# An antibody Fv against a bacterial acetaldehyde dehydrogenase

The target is a bacterial acetaldehyde dehydrogenase, possibly just one domain of it. The binding site centres on an arginine-rich helix, with neighbouring loops, strands and helices around it.

Target sequence: MSKRKVAIIGSGNIGTDLMIKILRHGQHLEMAVMVGIDPQSDGLARARRMGVATTHEGVIGLMNMPEFADIDIVFDATSAGAHVKTMPLYAKRNRIFA

Starting antibody: VH: QVQLVQSGAEVKKPGSSVKVSCKASGYTLNRKATNWVRQAPGQGLEWMGEISLYYGYIYYNEKFKAKATITADKSTSTAYMELSSLRSEDTAVYYCARTASPIIEGMAYWGQGTTVTVSS VL: DIQMTQSPSSLSASVGDRVTITCRASQDIGDDLNWYQQKPGKAPKLLIYYADNLFSGVPSRFSGSGSGTDFTFTISSLQPEDIATYFCQQVVGAVLTFGGGTKVEIK

Backbone model:
Amino acid sequence: MSKRKVAIIGSGNIGTDLMIKILRHGQHLEMAVMVGIDPQSDGLARARRMGVATTHEGVIGLMNMPEFADIDIVFDATSAGAHVKTMPLYAKRNRIFA
Amino acid sequence: QVQLVQSGAEVKKPGSSVKVSCKASGYTLNRKATNWVRQAPGQGLEWMGEISLYYGYIYYNEKFKAKATITADKSTSTAYMELSSLRSEDTAVYYCARTASPIIEGMAYWGQGTTVTVSS
Amino acid sequence: DIQMTQSPSSLSASVGDRVTITCRASQDIGDDLNWYQQKPGKAPKLLIYYADNLFSGVPSRFSGSGSGTDFTFTISSLQPEDIATYFCQQVVGAVLTFGGGTKVEIK
């Protein structure tokens, strides 16, 4: 069974904790991209150190990355949501928010 | 087996520059960053910055941004750090280091260190 | 930056003694802390990652514990080859930081 490729929107504590869980314990998930808006964020820095592709240009940056075509699931870990939401909520086109 | 091999010791005069190399072997393409760490005589460890050979990203500890320039050559799996306008307080051992895997964030692979001595 | 305060700065102990070193983070870092050993003239060597995980090939007399801001590194029975300086390091911040180190000597 191949792992589903994941992007996480939001490089704050919630997004970073989710990324770490996927990297450490993900049986069916693998990280593709960590997405943020602050190039100096701790979460983006940590993602880069762990070998995860990153963008600080938000969802627009994600859409412009070659990794975007292979993403199956997008988690929304922004301050707009208190909890990370899973796909298929991004299912419609290009795996971006519903 | 991963090995990080650094360039040899350097003795430099104040105001000059030095370029330290760190060549990785035993791995093919690696997405994790190469870190630079310094240790002044009798002192602790300071992280200076990182470069991702795979992605080409470079990040600095702001403390060292005016002193150090980090570059890499992907074709030879070699990272470089150039120290400019050397002063006596730049005397230190400079290490390169990498983590073992995505799930082990500890620096498991270290170069042997490059001693840079700046004397007037 | 996240500051790591390590204590003691040095200690002396006899072979067979239990040695304890502490590390305190200036903010909550979860379990995202490493421990290193450095012998004179040598590069650091990773011993413990994520606070309490023993790295491959490291003897079982080494252990770590703690979470949040307070962390402990223990050598259950000090051996002559354990003479070294030990460092903690956090992996949460954009700037990686190390503790000041603890020099361990044999009496």

Every structure and binding effect described here is a computational prediction, not a measurement. Antibody residues are marked HC (heavy chain) or LC (light chain), and unmarked residues belong to the target. Numbering is sequential along each chain. Each round mutates the best design so far and is compared with it, and only improvements are carried forward.

## The loops around Arg46, Arg48 and Arg49

Round 1. HC Ser52 has no steady target contact, while LC Gly93 hydrogen-bonds to Arg49 through its backbone. Do HC Ser52Glu and LC Gly93Ser disrupt association with the target?

Result: No, association is predicted to be promoted, and both are kept. HC Glu52 lies against Arg48, LC Ser93 retains the backbone bond, and HC Arg31 gains a salt bridge to Glu67. An acid plausibly suits this positive surface, though neither mutation is tested alone.

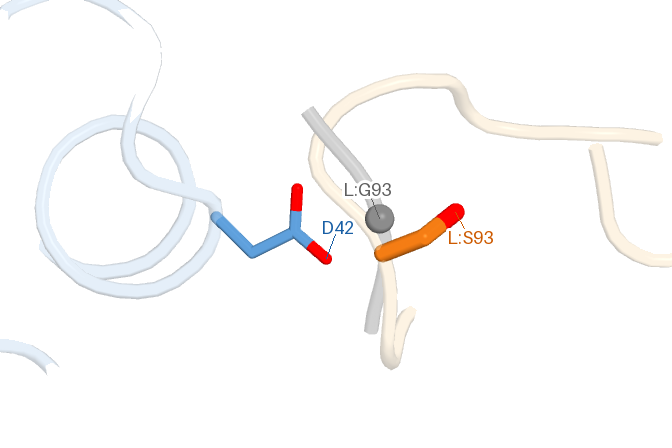
LC Gly93Ser near Asp42, with the old side chain gray, the new one orange and target residues blue. These views use one predicted model apiece and draw its polar contacts as dashes; the text follows the consensus of the predictions, so the two can differ.

Round 2. LC Val92 only grazes Asp42 and Arg46. What verdict would you give LC Val92Asn?

Result: Neutral; predicted binding is flat. LC Asn92 makes a backbone hydrogen bond to Arg46, but LC Ala94 loses one to Asp42. These and other small shifts may cancel out.

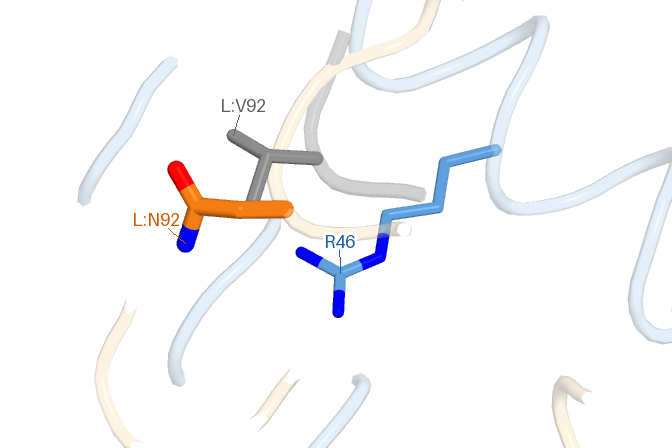
LC Val92Asn beside Arg46.

## The heavy-chain edge near Gly51 and Glu67

Round 3. HC Lys32 rests on Gly51, and HC Tyr55 lies against Met65 and hydrogen-bonds to Glu67. If we introduce HC Lys32Leu and HC Tyr55Lys, should we expect improvement?

Result: No, expect a steep decline. The complex cannot be modelled reliably, so there are no new contacts to read. Lysine could in principle pair with Glu67, but it lacks tyrosine's broad ring. Either mutation may be responsible.

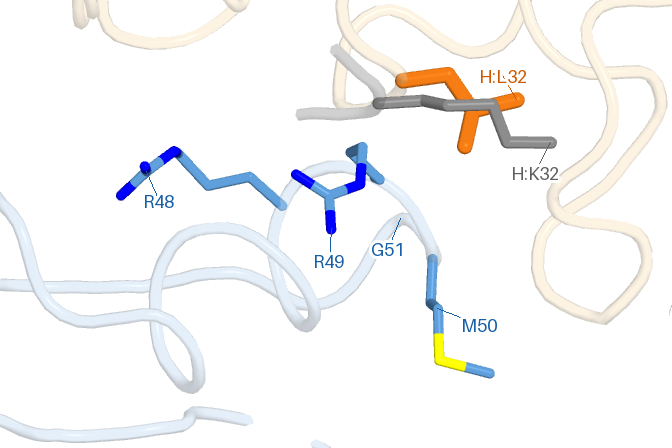
HC Lys32Leu with Arg48, Arg49, Met50 and Gly51.

Round 4. HC Leu29 brushes Gly51, and HC Tyr55 still meets Met65 and Glu67. How do HC Leu29Phe and HC Tyr55Leu affect the thermodynamic favourability of binding?

Result: It is predicted to fall sharply, again without a trustworthy binding arrangement. Both this round and the previous one remove HC Tyr55, suggesting that its ring and hydroxyl matter, although the accompanying mutations cloud that inference.

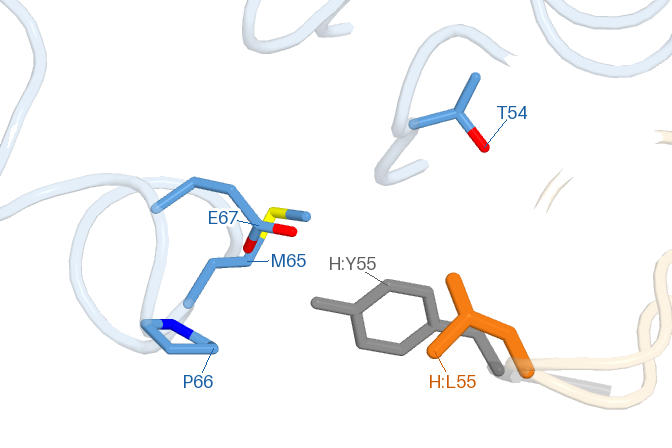
HC Tyr55Leu with Thr54, Met65, Pro66 and Glu67.

## Where both chains meet the arginines

Round 5. The backbone of LC Val91 hydrogen-bonds to Arg46. Is the LC Val91Met variant a stronger or weaker binder than the best design so far?

Result: Weaker, by prediction. LC Met91 presses against Arg49, but the bond to Arg46 disappears and HC Thr99 stops packing against Arg49. In this setting, the longer side chain may crowd the arginine's surroundings.

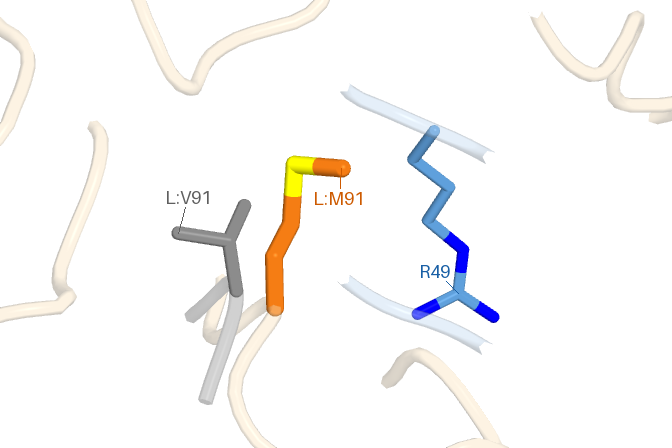
LC Val91Met beside Arg49.

Round 6. HC Thr99 touches Arg49 and hydrogen-bonds to its backbone, while LC Asp32 forms a salt bridge with Arg46. Do HC Thr99Asn and LC Asp32Asn reduce affinity?

Result: No, they raise predicted affinity, and both are kept. HC Asn99 preserves both contacts, LC Asn32 hydrogen-bonds to Arg46, and HC Glu50 gains packing against Arg49. A neutral amide may satisfy Arg46 while costing less to strip of water than an acid, but the credit cannot be divided.

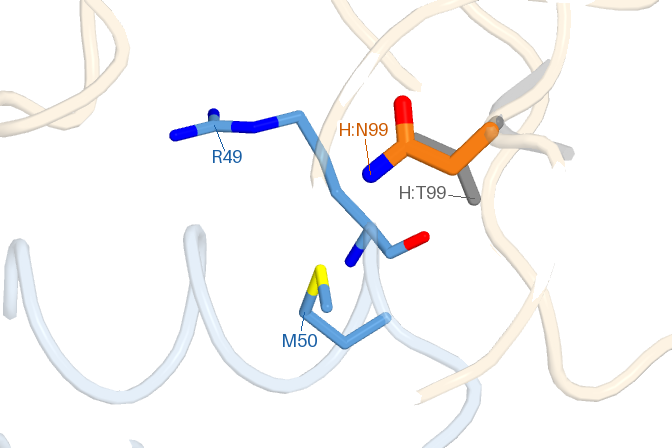
HC Thr99Asn with Arg49 and Met50.

Round 7. HC Asn99 touches Arg49 and bonds to its backbone, while the backbone of LC Ser93 bonds to the same arginine. Do HC Asn99Leu and LC Ser93Gly disrupt association?

Result: Yes, association is predicted to suffer. LC Gly93 keeps its bond. HC Leu99 contacts Arg49 and Met50, but its side chain cannot hydrogen-bond, and HC Glu50 loses its salt bridge to Arg49. These polar losses are the likelier cause.

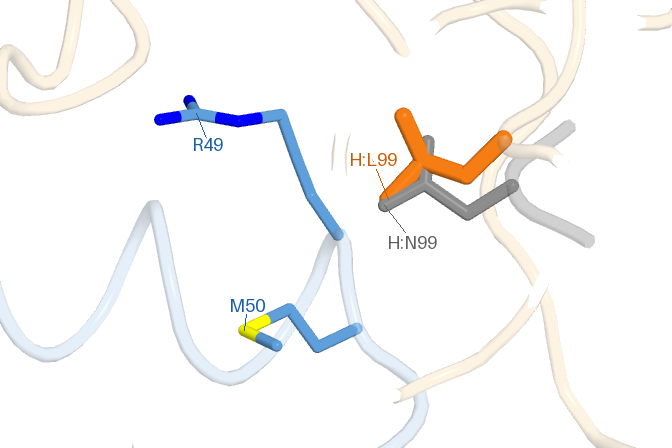
HC Asn99Leu with Arg49 and Met50.

## Around Arg46, Met50 and Gly51

Round 8. HC Lys32 rests on Gly51, and LC Asn32 hydrogen-bonds to Arg46. What verdict would you give HC Lys32Phe with LC Asn32Asp?

Result: Strongly unfavourable; predicted binding goes well down. LC Asp32 forms salt bridges with Arg24 and Arg46, yet HC Phe32 finds no lasting contact and HC Asn99 loses its bond to the Arg49 backbone. The added charge pairs apparently cannot offset a poorer fit around Arg49.

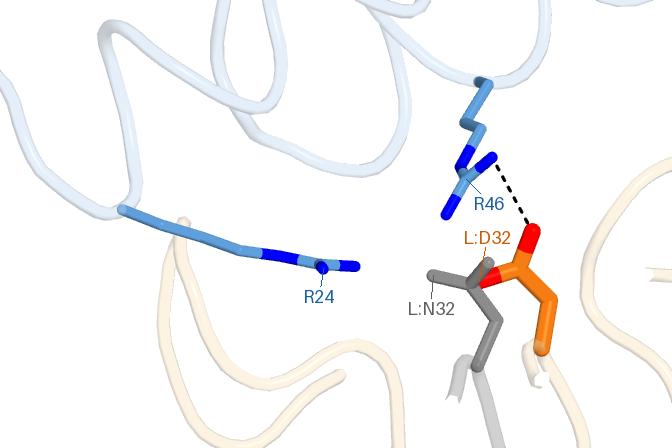
LC Asn32Asp with Arg24 and Arg46.

Round 9. HC Lys32 rests on Gly51, while HC Pro102 skims Leu23 and Met50. Should we expect HC Lys32Phe with HC Pro102Arg to improve the binder?

Result: Yes, improvement is expected, and both are kept. HC Phe32 now covers Met50 and Gly51, and HC Arg102 hydrogen-bonds to the backbones of Met31 and Gly51. A ring suits that nonpolar patch, and arginine can reach exposed carbonyls. Given round 8, the phenylalanine's fit seems to depend on the rest of the design.

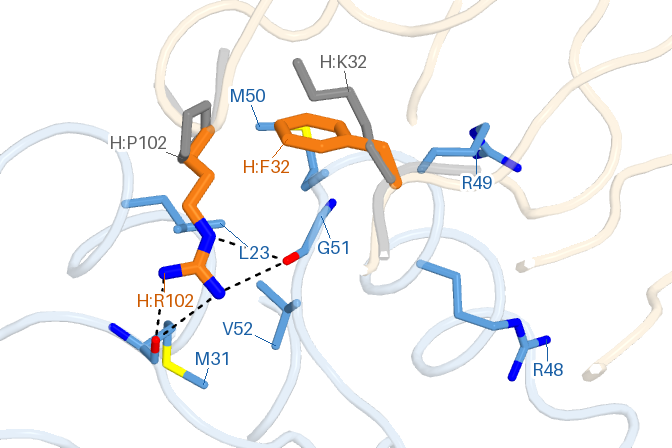
HC Lys32Phe and HC Pro102Arg with target residues including Met31, Met50 and Gly51.

Round 10. HC Phe32 covers Met50 and Gly51, and HC Asn99 touches Arg49 and bonds to its backbone. How do HC Phe32Leu and HC Asn99Asp affect the favourability of binding?

Result: It drops greatly in the prediction. HC Leu32 reaches only Met50, and HC Asp99 hardly meets Arg49. HC Ala33 loses its backbone bond to Arg48, and HC Arg31 leaves Ala53 and Glu67. Unlike threonine and asparagine, charged aspartate cannot donate a side-chain hydrogen bond, which may contribute alongside the lost ring.

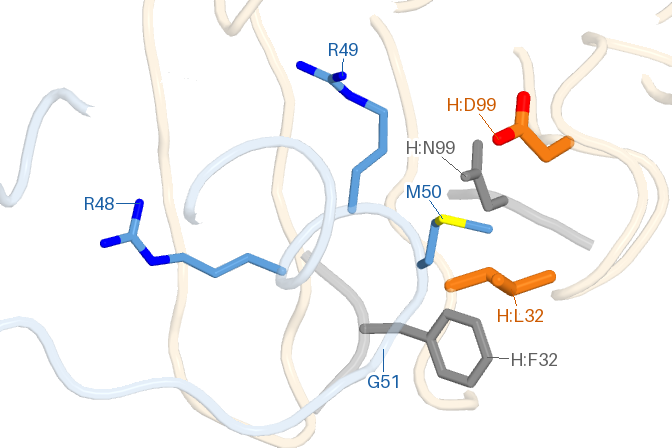
HC Phe32Leu and HC Asn99Asp with Arg48, Arg49, Met50 and Gly51.

## The backbone contact with Arg48

Round 11. HC Ala33 sits against Arg48 and Arg49, with a backbone-to-backbone hydrogen bond to Arg48. Is the HC Ala33Gln variant a stronger or weaker binder?

Result: Much weaker, as modelled. HC Gln33 touches both arginines but loses the bond. HC Phe32 slips off Met50, and HC Arg31 off Ala53 and Glu67. The larger side chain probably props the loop away from the target.

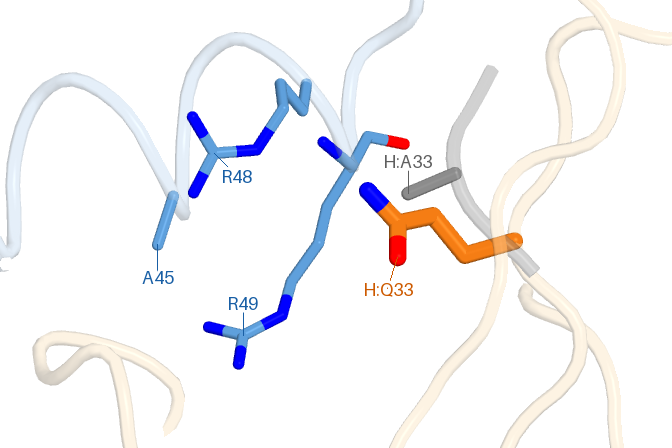
HC Ala33Gln with Ala45, Arg48 and Arg49.

Round 12. HC Ala33 holds those same contacts, and LC Ser93 bonds to Arg49 through its backbone. Do HC Ala33Leu and LC Ser93Ala reduce affinity?

Result: Yes, predicted affinity falls a long way. LC Ala93 keeps its bond, but HC Leu33 retains only the contact with Arg49, and HC Arg31 leaves Gly51, Ala53 and Glu67. Together with round 11, this suggests there is little room at HC position 33, whether for polar or nonpolar bulk.

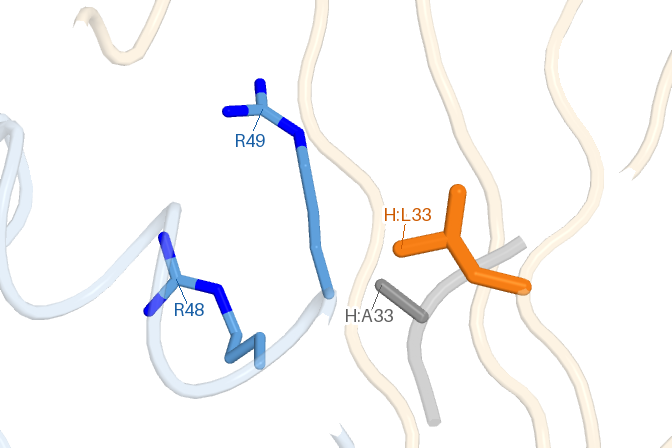
HC Ala33Leu with Arg48 and Arg49.

## The third heavy-chain and light-chain loops

Round 13. HC Ser101 has only slight contact with Met50. Does HC Ser101Gly disrupt association?

Result: Yes, severely, according to the prediction, which yields no dependable placement of the antibody. So slight a contact does not explain this. Glycine may make the loop too flexible to hold its shape.

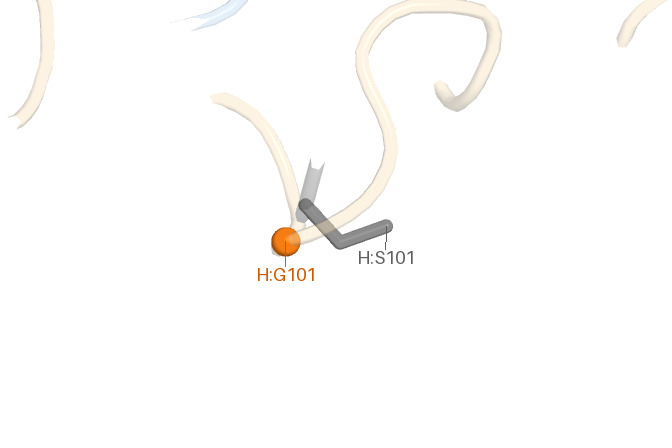
HC Ser101Gly laid onto the earlier design's pose, with no target residue close enough to draw.

Round 14. HC Ile103 brushes Leu23 and Met50. What verdict would you give HC Ile103Ala?

Result: Favourable; predicted binding goes up, and the mutation is kept. HC Ala103 only grazes Leu23 and Arg24, so the contacts offer no clear explanation. Shedding bulk that did little may let the loop settle more easily.

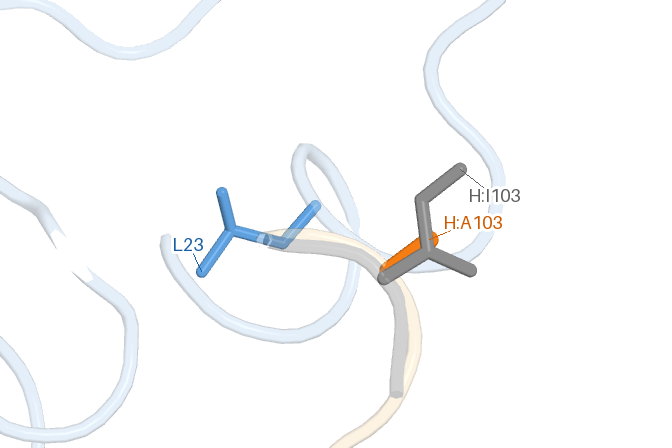
HC Ile103Ala beside Leu23.

Round 15. HC Arg102 bonds to the backbones of Met31 and Gly51, while LC Val92 skims Arg46. Should we expect improvement from HC Arg102Pro and LC Val92Asn?

Result: No, expect a large decline. HC Pro102 loses both bonds, LC Asn92 makes only glancing contacts, and HC Arg31 leaves Gly51, Ala53 and Glu67. That wider loosening may be the cause, but it cannot be assigned to either mutation alone.

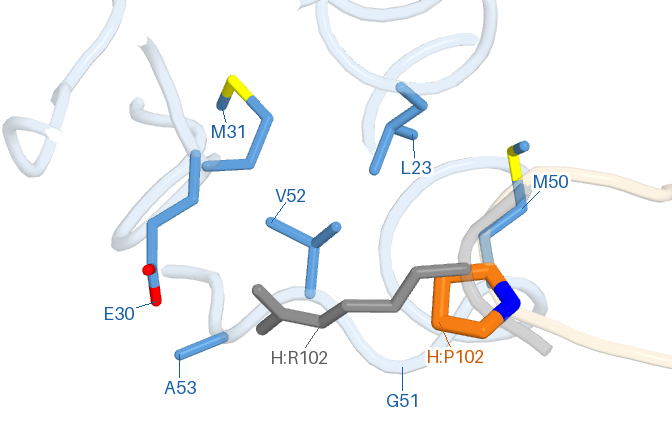
HC Arg102Pro with target residues including Leu23, Met31, Met50 and Gly51.

Round 16. LC Val91 makes its backbone bond to Arg46. How does LC Val91Trp affect the favourability of binding?

Result: It is predicted to go down. LC Trp91 leans on Arg49 and gives up the Arg46 bond, while HC Glu50 loses packing against Arg49. As in round 5, the new contact seems a poor trade for the hydrogen bond.

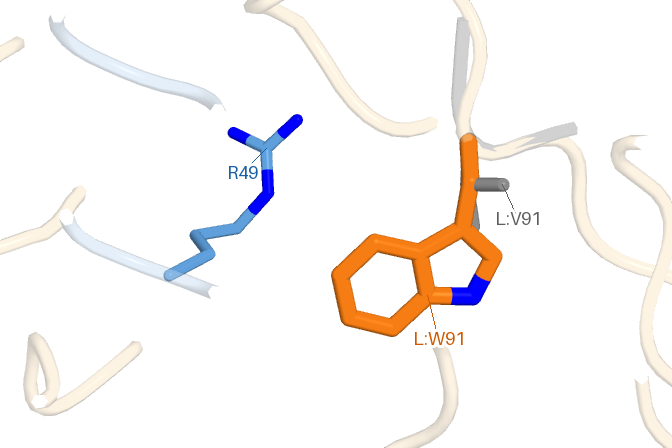
LC Val91Trp beside Arg49.

Round 17. LC Val91 bonds to Arg46, which LC Val92 merely brushes. Is the variant with LC Val91Met and LC Val92Asn stronger or weaker?

Result: Neither; it is predicted to be about on par. This time LC Met91 keeps the backbone bond, and LC Asn92 stays peripheral. Preserving that bond may matter more than side-chain size itself. HC Tyr55 loses its contacts with Met65 and Glu67, so these appear dispensable here.

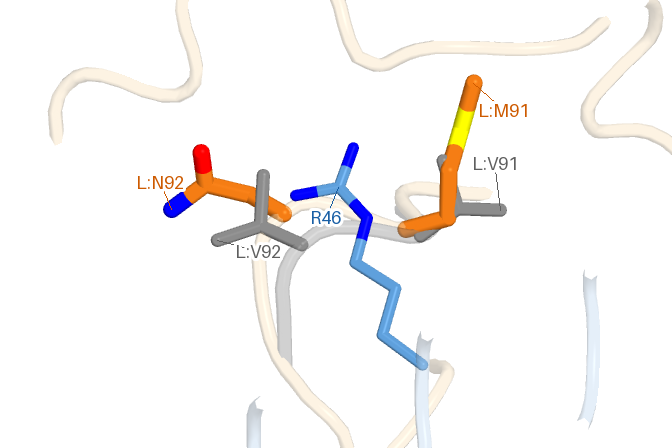
LC Val91Met and LC Val92Asn beside Arg46.

Round 18. HC Ile58 has no lasting target contact, and HC Arg102 bonds to the backbones of Met31 and Gly51. Do HC Ile58Thr and HC Arg102Pro reduce affinity?

Result: No, predicted affinity stays about where it is. HC Thr58 grazes Arg48, and HC Pro102 again loses both bonds, but HC Arg31 holds its contacts, unlike in round 15. Either the threonine compensates in a way the contacts do not show, or those two bonds are not essential.

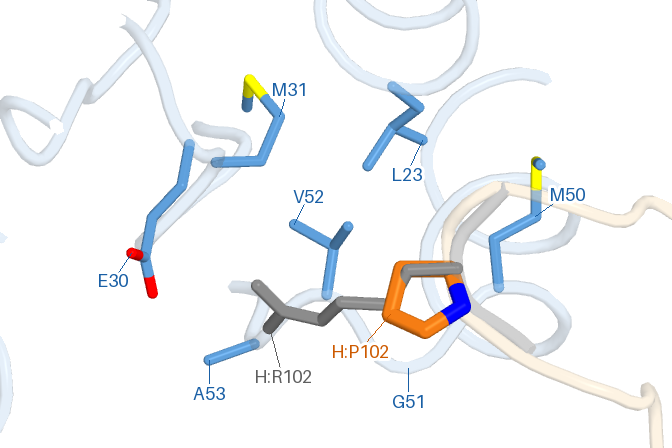
HC Arg102Pro with target residues including Met31, Met50 and Gly51.

## What this target wants from a binder

The best design comes from round 14. It carries HC Lys32Phe, Ser52Glu, Thr99Asn, Pro102Arg and Ile103Ala, plus LC Asp32Asn and Gly93Ser. It is predicted to bind far better than the starting antibody, with a confidently modelled interface.

Final sequence: VH: QVQLVQSGAEVKKPGSSVKVSCKASGYTLNRFATNWVRQAPGQGLEWMGEIELYYGYIYYNEKFKAKATITADKSTSTAYMELSSLRSEDTAVYYCARNASRAIEGMAYWGQGTTVTVSS VL: DIQMTQSPSSLSASVGDRVTITCRASQDIGDNLNWYQQKPGKAPKLLIYYADNLFSGVPSRFSGSGSGTDFTFTISSLQPEDIATYFCQQVVSAVLTFGGGTKVEIK

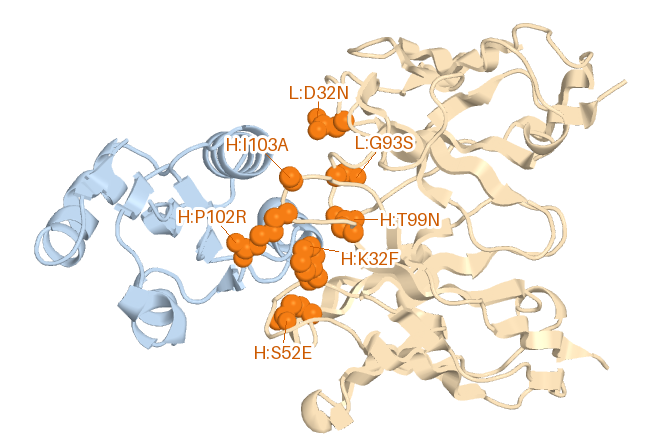
The final complex, with the target pale blue, the binder pale orange and side chains that differ from the start as orange spheres.

The predictions favour a close fit around Arg46, Arg48 and Arg49. That means a small HC Ala33, a hydrogen-bond donor such as HC Asn99, and intact backbone bonds from LC positions 91, 93 and 94. The acids HC Glu50, HC Glu105 and LC Asp31 pair with Arg49, Arg46 and Arg24 respectively, and HC Glu52 lies against Arg48.

Around this core, they favour an aromatic HC Phe32 over Met50 and Gly51, HC Arg31 reaching Glu67, and a small HC Ala103. HC Tyr55 and HC Ser101 are best retained, while the case for HC Arg102 is mixed.

They argue against bulk at HC position 33, glycine at HC 101, and replacements at LC 91 that cost the Arg46 bond. More acid is not automatically better on this arginine-rich surface: at LC 32 and HC 99, designs with asparagine are predicted to fare better than those with aspartate, though always alongside a second mutation.